# Nanobody variants against a Rhizobium DUF1330 domain-containing protein

Target, the Rhizobium DUF1330 domain-containing protein: MSAYFILEIHPDIKDQAIDDYLACISPDMTFHGGRVRSPGGKVQPVQGNREMNRLVIIEFRTVSIAREWYEEAKQANEGVARYRSLFACPAVIVAGMDG

Starting nanobody, numbered sequentially: QVQLQESGGGLVQPGGSLRLSCAASGFTFTEIALSWVRQAPGEGREWVSFIRIEDGYIYYADSVKGRFTIARDNVKNTLYLLMDSLKSDDTAVYYCAKLVYLSPDEARTYWGQGTQVTVSS

Predicted starting complex, target first:
């Protein structure tokens, strides 16, 4: 069963900060088998009138692995001032479909 | 219960070599990934190297590529980190960490107690 970590990027966060964040978490993420599916690319609105923020999307094999990764990444990095704004962004882990 | 024990750290001069070992004891769970992680005083943790079991992918941090080698001895169930051309920047506590399945639906990371590596001129 797949799982997705989805991070909604606040509009005031610059592209370089997102790149730095992804580079920082990449070894831990890759250790847990995570695969970046969207690195916060530009959003193309298609319906609705709400402004849509950029999304970082990371795929994991299971919700349990995604949770283990998230707790490790949070503990390792949440105290680092440089990344604090990224750890304040809204995020969820959602279950995917069975393969 | 899984317990991990690192060994092989010590004091070494720049340019020297060390071999770190990580032995596991306790119940055997299905291993997903095996790693070496280091932490210097006052700094965050750095993933040094890991092996992902299912596909054999091996990672090295840029700071150690070409100098460190991760290896696994399946017979002894021991994880190694061979460190060559050591620099003062390699000074840190080195931890072994293993990601395992406790059950088909539950994954867990286990950490060792760490071994000190000191590289000083």
């Amino acid at each position: 069963m797949s799982a997705y970590f989805i991070l909604e990027i606040h509009p005031d966060i610059k592209d370089q900060a997102i790149d730095d964040y992804l580079a920082c978490i990449s070894p831990d993420m890759t250790f847990h088998g995570g695969r970046v599916r969207s690195p916060g690319g530009k959003v193309q609105p298609v319906q609705g009138n709400r402004e849509m923020n950029r999304l970082v999307i990371i795929e994991f094999r299971t919700v349990s692995i995604a949770r283990e990764w998230y707790e490790e990444a949070k503990q390792a990095n949440e105290g680092v001032a440089r990344y604090r704004s990224l750890f304040a962004c809204p995020a969820v882990i959602v279950a995917g479909m069975d393969g | 219960q899984v317990q991990l024990q690192e060994s092989g750290g010590g004091l070494v001069q720049p340019g020297g070599s060390l071999r770190l070992s990580c032995a596991a004891s306790g119940f055997t769970f299905t291993e997903i990934a095996l790693s070496w992680v280091r932490q210097a005083p006052g700094e965050g943790r750095e993933w040094v190297s890991f092996i992902r079991i299912e596909d054999g992918y091996i990672y090295y941090a840029d700071s150690v590529k070409g100098r460190f080698t991760i290896a696994r001895d399946n017979v002894k169930n021991t994880l190694y980190l061979l460190m060559d051309s050591l620099k003062s920047d390699d000074t840190a506590v080195y931890y072994c960490a293993k990601l395992v399945y406790l059950s088909p639906d539950e994954a867990r990371t286990y950490w060792g107690q760490g071994t000190q590596v000191t590289v000083s001129s």

All structures and binding effects were predicted computationally, not measured.

## 1. Positions 59 and 106

The binder's edits were Y to R at position 59 and E to D at position 106. Y59 in CDR2 had rested on target P27, and E106 in CDR3 had grazed target S64. In the predictions, the variant looked like a step backward. It had no reliable pose, but arginine may have replaced a useful ring-to-proline contact poorly.

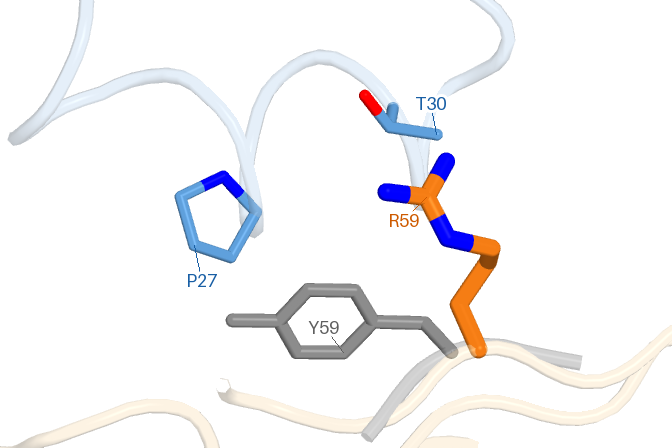
Y to R at position 59, overlaid on the earlier pose near target P27 and T30, with the old side chain gray, the new orange and target residues blue. In every panel, a dashed line is a polar contact in that particular model; the text goes by what most predictions agree on, which may be fewer bonds.

## 2. Positions 59, 99 and 108

This variant combined Y to D at position 59, L to I at position 99 and R to L at position 108. Y59 had touched target P27; in CDR3, L99 had contacted target F31 and H32, and R108 had paired with target E68. Predicted binding was far worse. No dependable pose emerged, leaving lost aromatic packing, altered branching and lost charge pairing all as possible causes.

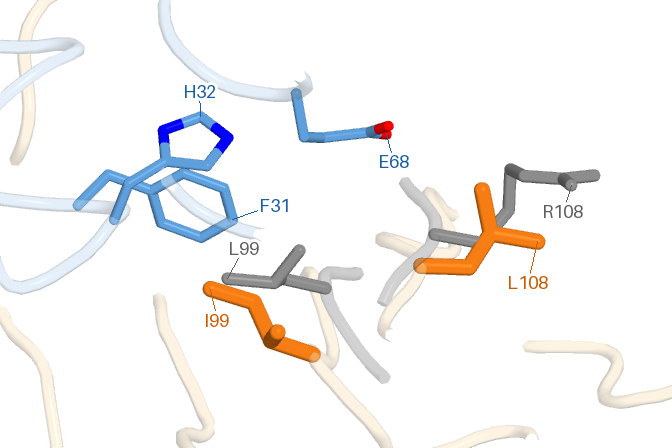
L to I at position 99 and R to L at position 108, with target F31, H32 and E68.

## 3. Positions 54 and 103

E to D at position 54 shortened a CDR2 residue salt-bridged to target R61, while S to N at position 103 changed a CDR3 residue without steady contact. The variant likely tied with the incumbent on modelled binding and was not kept. D54 retained its bridge. Binder R108 lost its bridge to target E68, suggesting that pairing was dispensable.

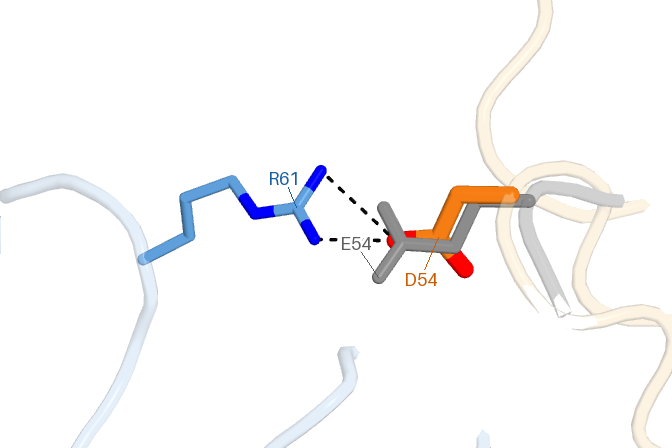
E to D at position 54, with target R61.

## 4. Positions 108 and 109

R to K at position 108 and T to E at position 109 altered CDR3's salt bridge partner and hydrogen bond partner, respectively, for target E68. The predicted effect was strongly detrimental. The pose was uncertain, but a new carboxylate near target E68 and E72 could have been repelled.

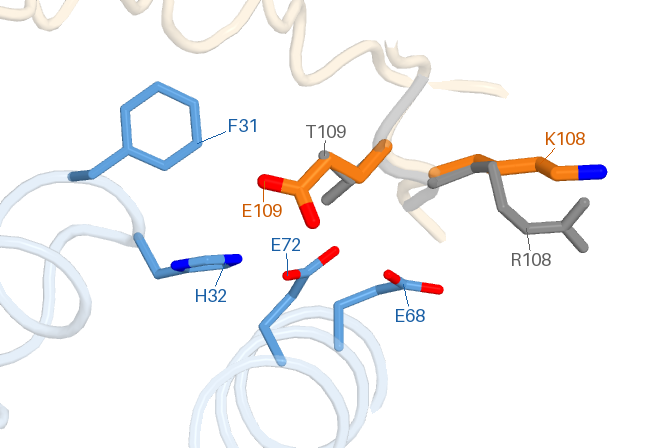
R to K at position 108 and T to E at position 109, overlaid near target E68 and E72.

## 5. Positions 34 and 106

L to M at position 34, in CDR1, accompanied E to D at position 106. The old residues had only brushed target F31 and S64, respectively. The pair boosted predicted binding and entered the incumbent.

Both new side chains remained marginal contacts. Binder L99 gained target I65, while binder Y101 left it to pack and hydrogen-bond with target T62. Binder A107 and R108 lost their bonds to target S64 and E68. The edited residues' own contacts did not explain the gain, which may have been indirect.

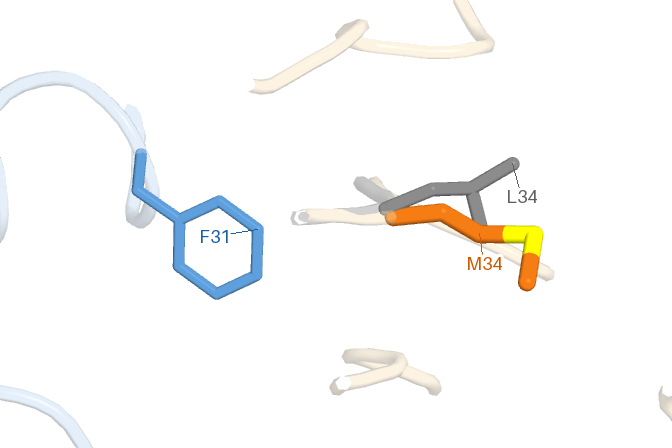
L to M at position 34, with target F31.

## 6. Positions 56, 101 and 105

The edits were G to R at position 56, Y to D at position 101 and D to Y at position 105. G56 in CDR2 had no steady partner; in CDR3, Y101 had engaged target T62, and D105 had skimmed target S64 and R67. The prediction was, in short, much worse. No trustworthy pose resulted, though losing the Y101 ring was one plausible cause.

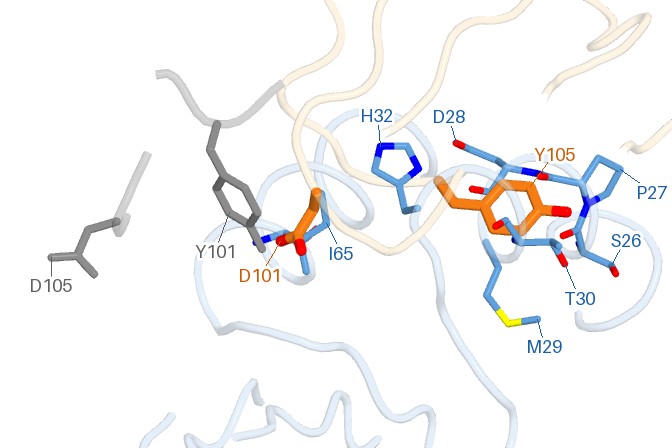
Y to D at position 101 and D to Y at position 105, overlaid with target S26 to T30, H32 and I65.

## 7. Positions 52 and 99

R to I at position 52 came with L to R at position 99. R52 in CDR2 had hydrogen-bonded to the target T30 backbone, and L99 had lain against target F31, H32 and I65. The computed effect was detrimental, and the pose unresolved. Isoleucine's side chain could not donate that bond, and arginine probably brought charge into a largely nonpolar patch.

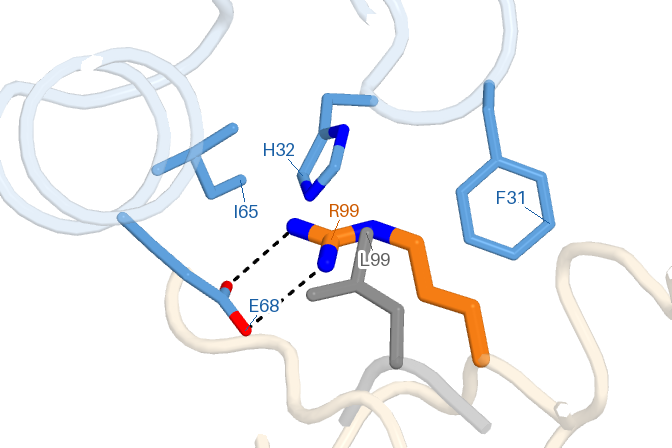
L to R at position 99, with target F31, H32, I65 and E68.

## 8. Positions 57 and 109

This variant carried Y to S at position 57 and T to L at position 109. Y57 in CDR2 had leaned on target T30, and T109 had made backbone and side-chain hydrogen bonds with target E68. Swapped into the incumbent, the edits improved predicted binding and were kept.

S57 made no steady contact, whereas L109 nestled against target F31, E68 and E72. Binder Y101 regained target I65 and binder A107 its bond to target S64, while binder R52 lost its bond to target T30 and binder L99 left target I65. Broader packing at 109 may have outweighed the lost bonds, although neither edit was tested alone.

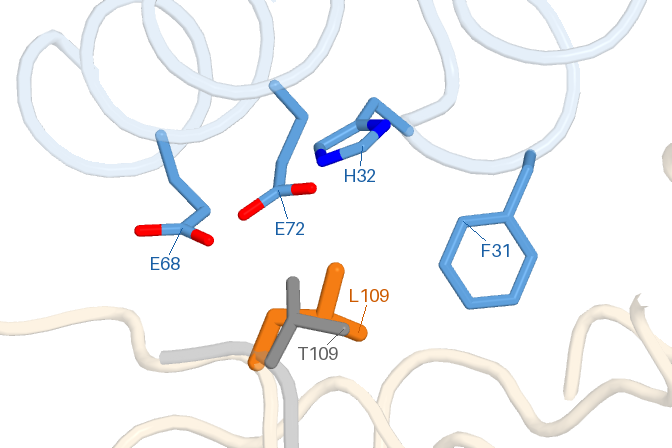
T to L at position 109, with target F31, H32, E68 and E72.

## 9. Positions 59 and 99

Y to N at position 59 changed the residue on target P27, and L to G at position 99 the one on target F31 and H32. The variant was predicted to lose heavily to the incumbent. Its contacts could not be assigned, but both edits removed nonpolar surface, and glycine probably left a cavity.

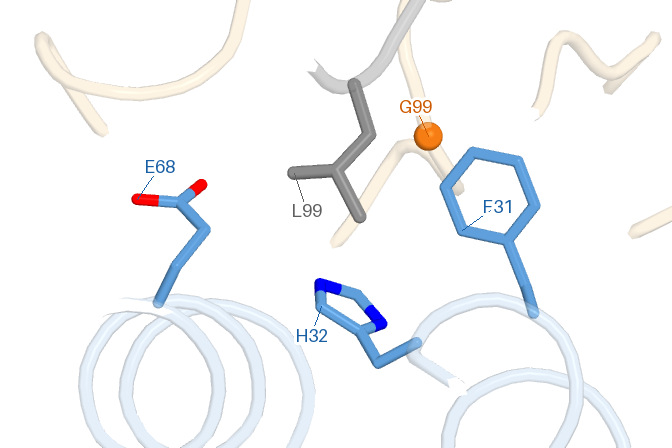
L to G at position 99, overlaid near target F31, H32 and E68.

## 10. Positions 32, 97 and 109

The edits were I to L at position 32, A to T at position 97 and L to N at position 109. I32 in CDR1 had contacted target I65, A97 in CDR3 had no steady partner, and L109 had touched target F31, E68 and E72. In a word, predicted binding was better, and the variant became the incumbent.

N109 kept that packing and added a backbone hydrogen bond with target E68 and a hydrogen bond to target E72. L32 and T97 only grazed target I65 and F31, respectively. In the binder framework, W47 reached target E72 and W111 hydrogen-bonded to it, while R45 lost its salt bridge there. Binder L99 regained target I65, and binder A107 lost its bond to target S64. A neutral amide plausibly suited the acidic surroundings, but the three edits shared the credit.

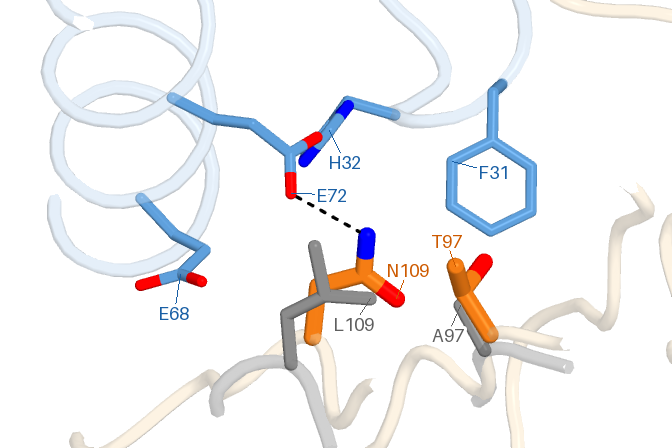
A to T at position 97 and L to N at position 109, with target F31, E68 and E72.

## 11. Positions 35 and 106

S to F at position 35 enlarged a CDR1 residue lying against target F31, and D to G at position 106 trimmed one skimming target S64. The modelled effect was severely detrimental. No reliable pose was found; the ring may have crowded target F31, or glycine may have loosened CDR3.

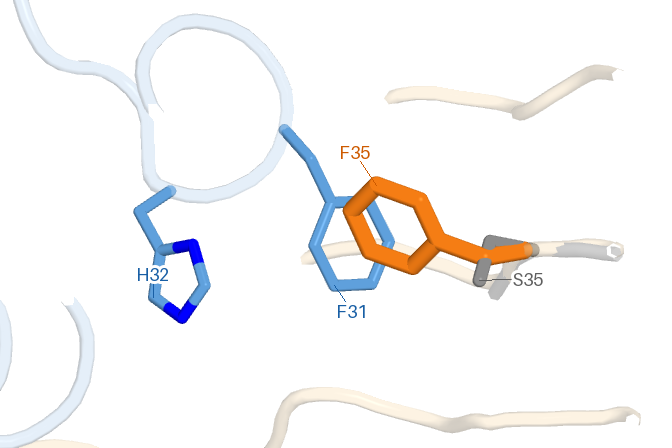
S to F at position 35, overlaid near target F31 and H32.

## 12. Positions 35, 99 and 106

This variant combined S to R at position 35, L to I at position 99 and D to N at position 106. S35 and L99 had both met target F31, L99 also reaching target H32 and I65, while D106 had brushed target S64. The changes impaired predicted binding.

All three kept their contacts, and R35 added salt bridges to target D28 and E72. Binder F50, Y59 and A107 also gained contacts, but binder W47 lost target D28, F31 and E72. Arginine may have displaced tryptophan packing worth more than the new bridges.

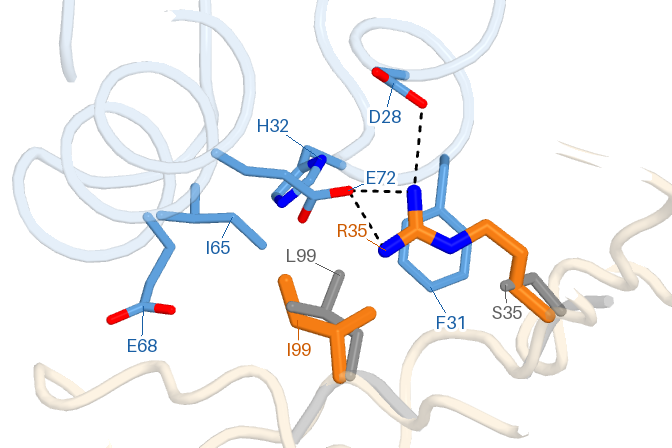
S to R at position 35 and L to I at position 99, with target D28, F31 and E72.

## 13. Positions 107 and 109

A to H at position 107 accompanied N to F at position 109. A107 in CDR3 had sat against target S64 and I65, and N109 against target F31, E68 and E72. The prediction looked like a large step backward. The pose was undetermined, but two rings may have overfilled the space, and phenylalanine lacked the amide's hydrogen bonding.

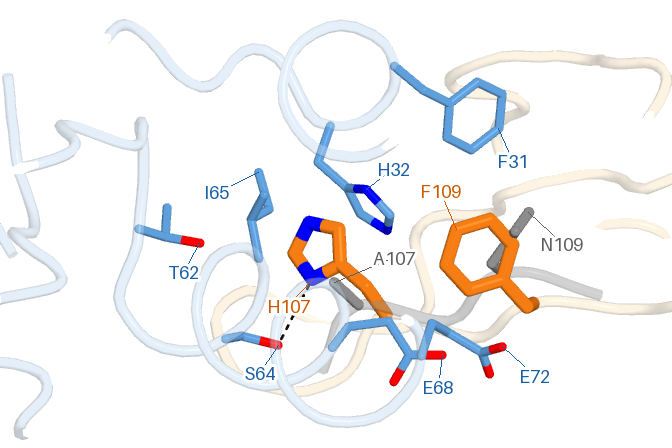
A to H at position 107 and N to F at position 109, with target S64, I65, E68 and E72.

## 14. Positions 97 and 107

The edits were T to L at position 97, which had grazed target F31, and A to L at position 107, which had contacted target S64 and I65. The variant was expected to bind far worse. Crowding was a reasonable inference, with no dependable pose to confirm it.

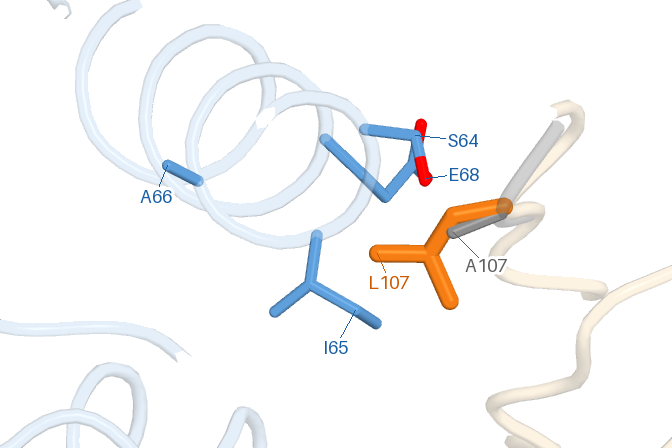
A to L at position 107, overlaid near target S64, I65, A66 and E68.

## 15. Positions 50 and 59

F to M at position 50 and Y to D at position 59 replaced two CDR2 aromatics. F50 had covered target T30 and F31, and Y59 target P27. Against the incumbent, predicted binding fell sharply. The pose was unclear, but both rings were gone, and D59 may have been repelled by target D28.

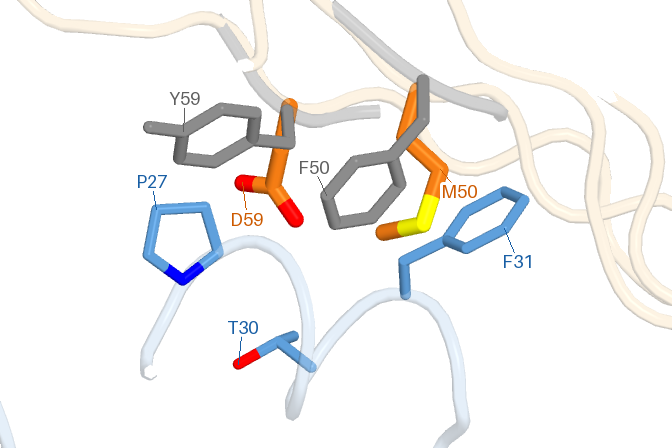
F to M at position 50 and Y to D at position 59, overlaid near target P27, T30 and F31.

## 16. Positions 101 and 105

Y to D at position 101 and D to Y at position 105 recurred without the edit at 56. Y101 had packed and hydrogen-bonded with target T62, and D105 had brushed target S64. The computed verdict was much worse, with no credible pose. The pair thus sufficed for a loss, perhaps because aspartate lacked tyrosine's reach.

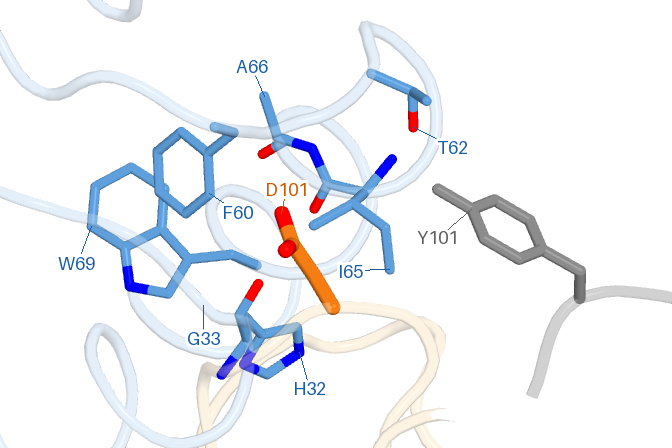
Y to D at position 101, overlaid near target H32, T62 and I65.

## 17. Positions 99 and 107

L to H at position 99 came with A to Y at position 107. L99 had touched target F31, H32 and I65, and A107 target S64 and I65. The predicted effect was highly detrimental. No pose was reliable, but polarity at 99 and bulk at 107 were both plausible causes.

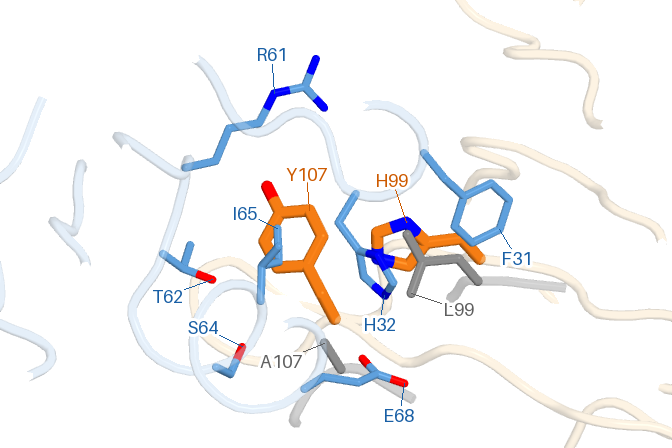
L to H at position 99 and A to Y at position 107, with target F31, H32, S64 and I65.

## Final design and predicted preferences

Variant 10 was the best overall, carrying L32, M34, S57, T97, D106 and N109. It was predicted to bind far better than the start, with moderate confidence in its interface.

Final sequence: QVQLQESGGGLVQPGGSLRLSCAASGFTFTELAMSWVRQAPGEGREWVSFIRIEDGSIYYADSVKGRFTIARDNVKNTLYLLMDSLKSDDTAVYYCTKLVYLSPDDARNYWGQGTQVTVSS

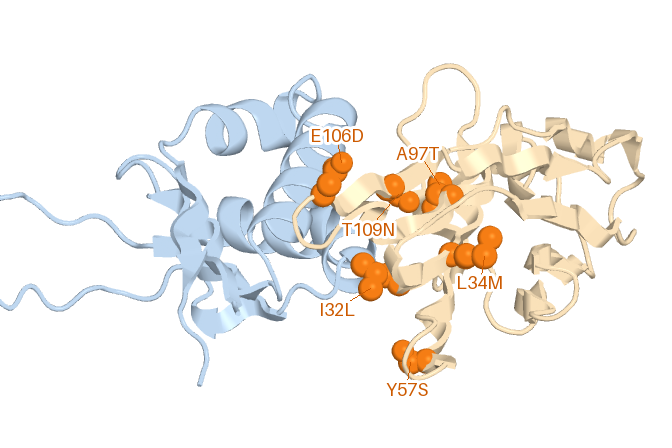
The final complex, with the target pale blue, the binder pale orange and side chains differing from the start as orange spheres.

The predictions favored enclosing target F31 with small binder residues, A33 and S35, and larger hydrophobic ones, W47, F50 and L99. Around this core they favored tyrosines at 59 and 101 against target P27 and T62, and alanine at 107 against target S64 and I65. Beside target E68 and E72, a neutral, medium-sized residue at 109 fared best, with binder N109 and W111 both hydrogen-bonding to target E72.

Because edits always came in groups, these preferences remained inferences. The predictions argued against bulk at 35 or 107, an acid or large ring at 109, replacing L99, stripping the aromatics at 50, 59 or 101, and trading core packing for salt bridges.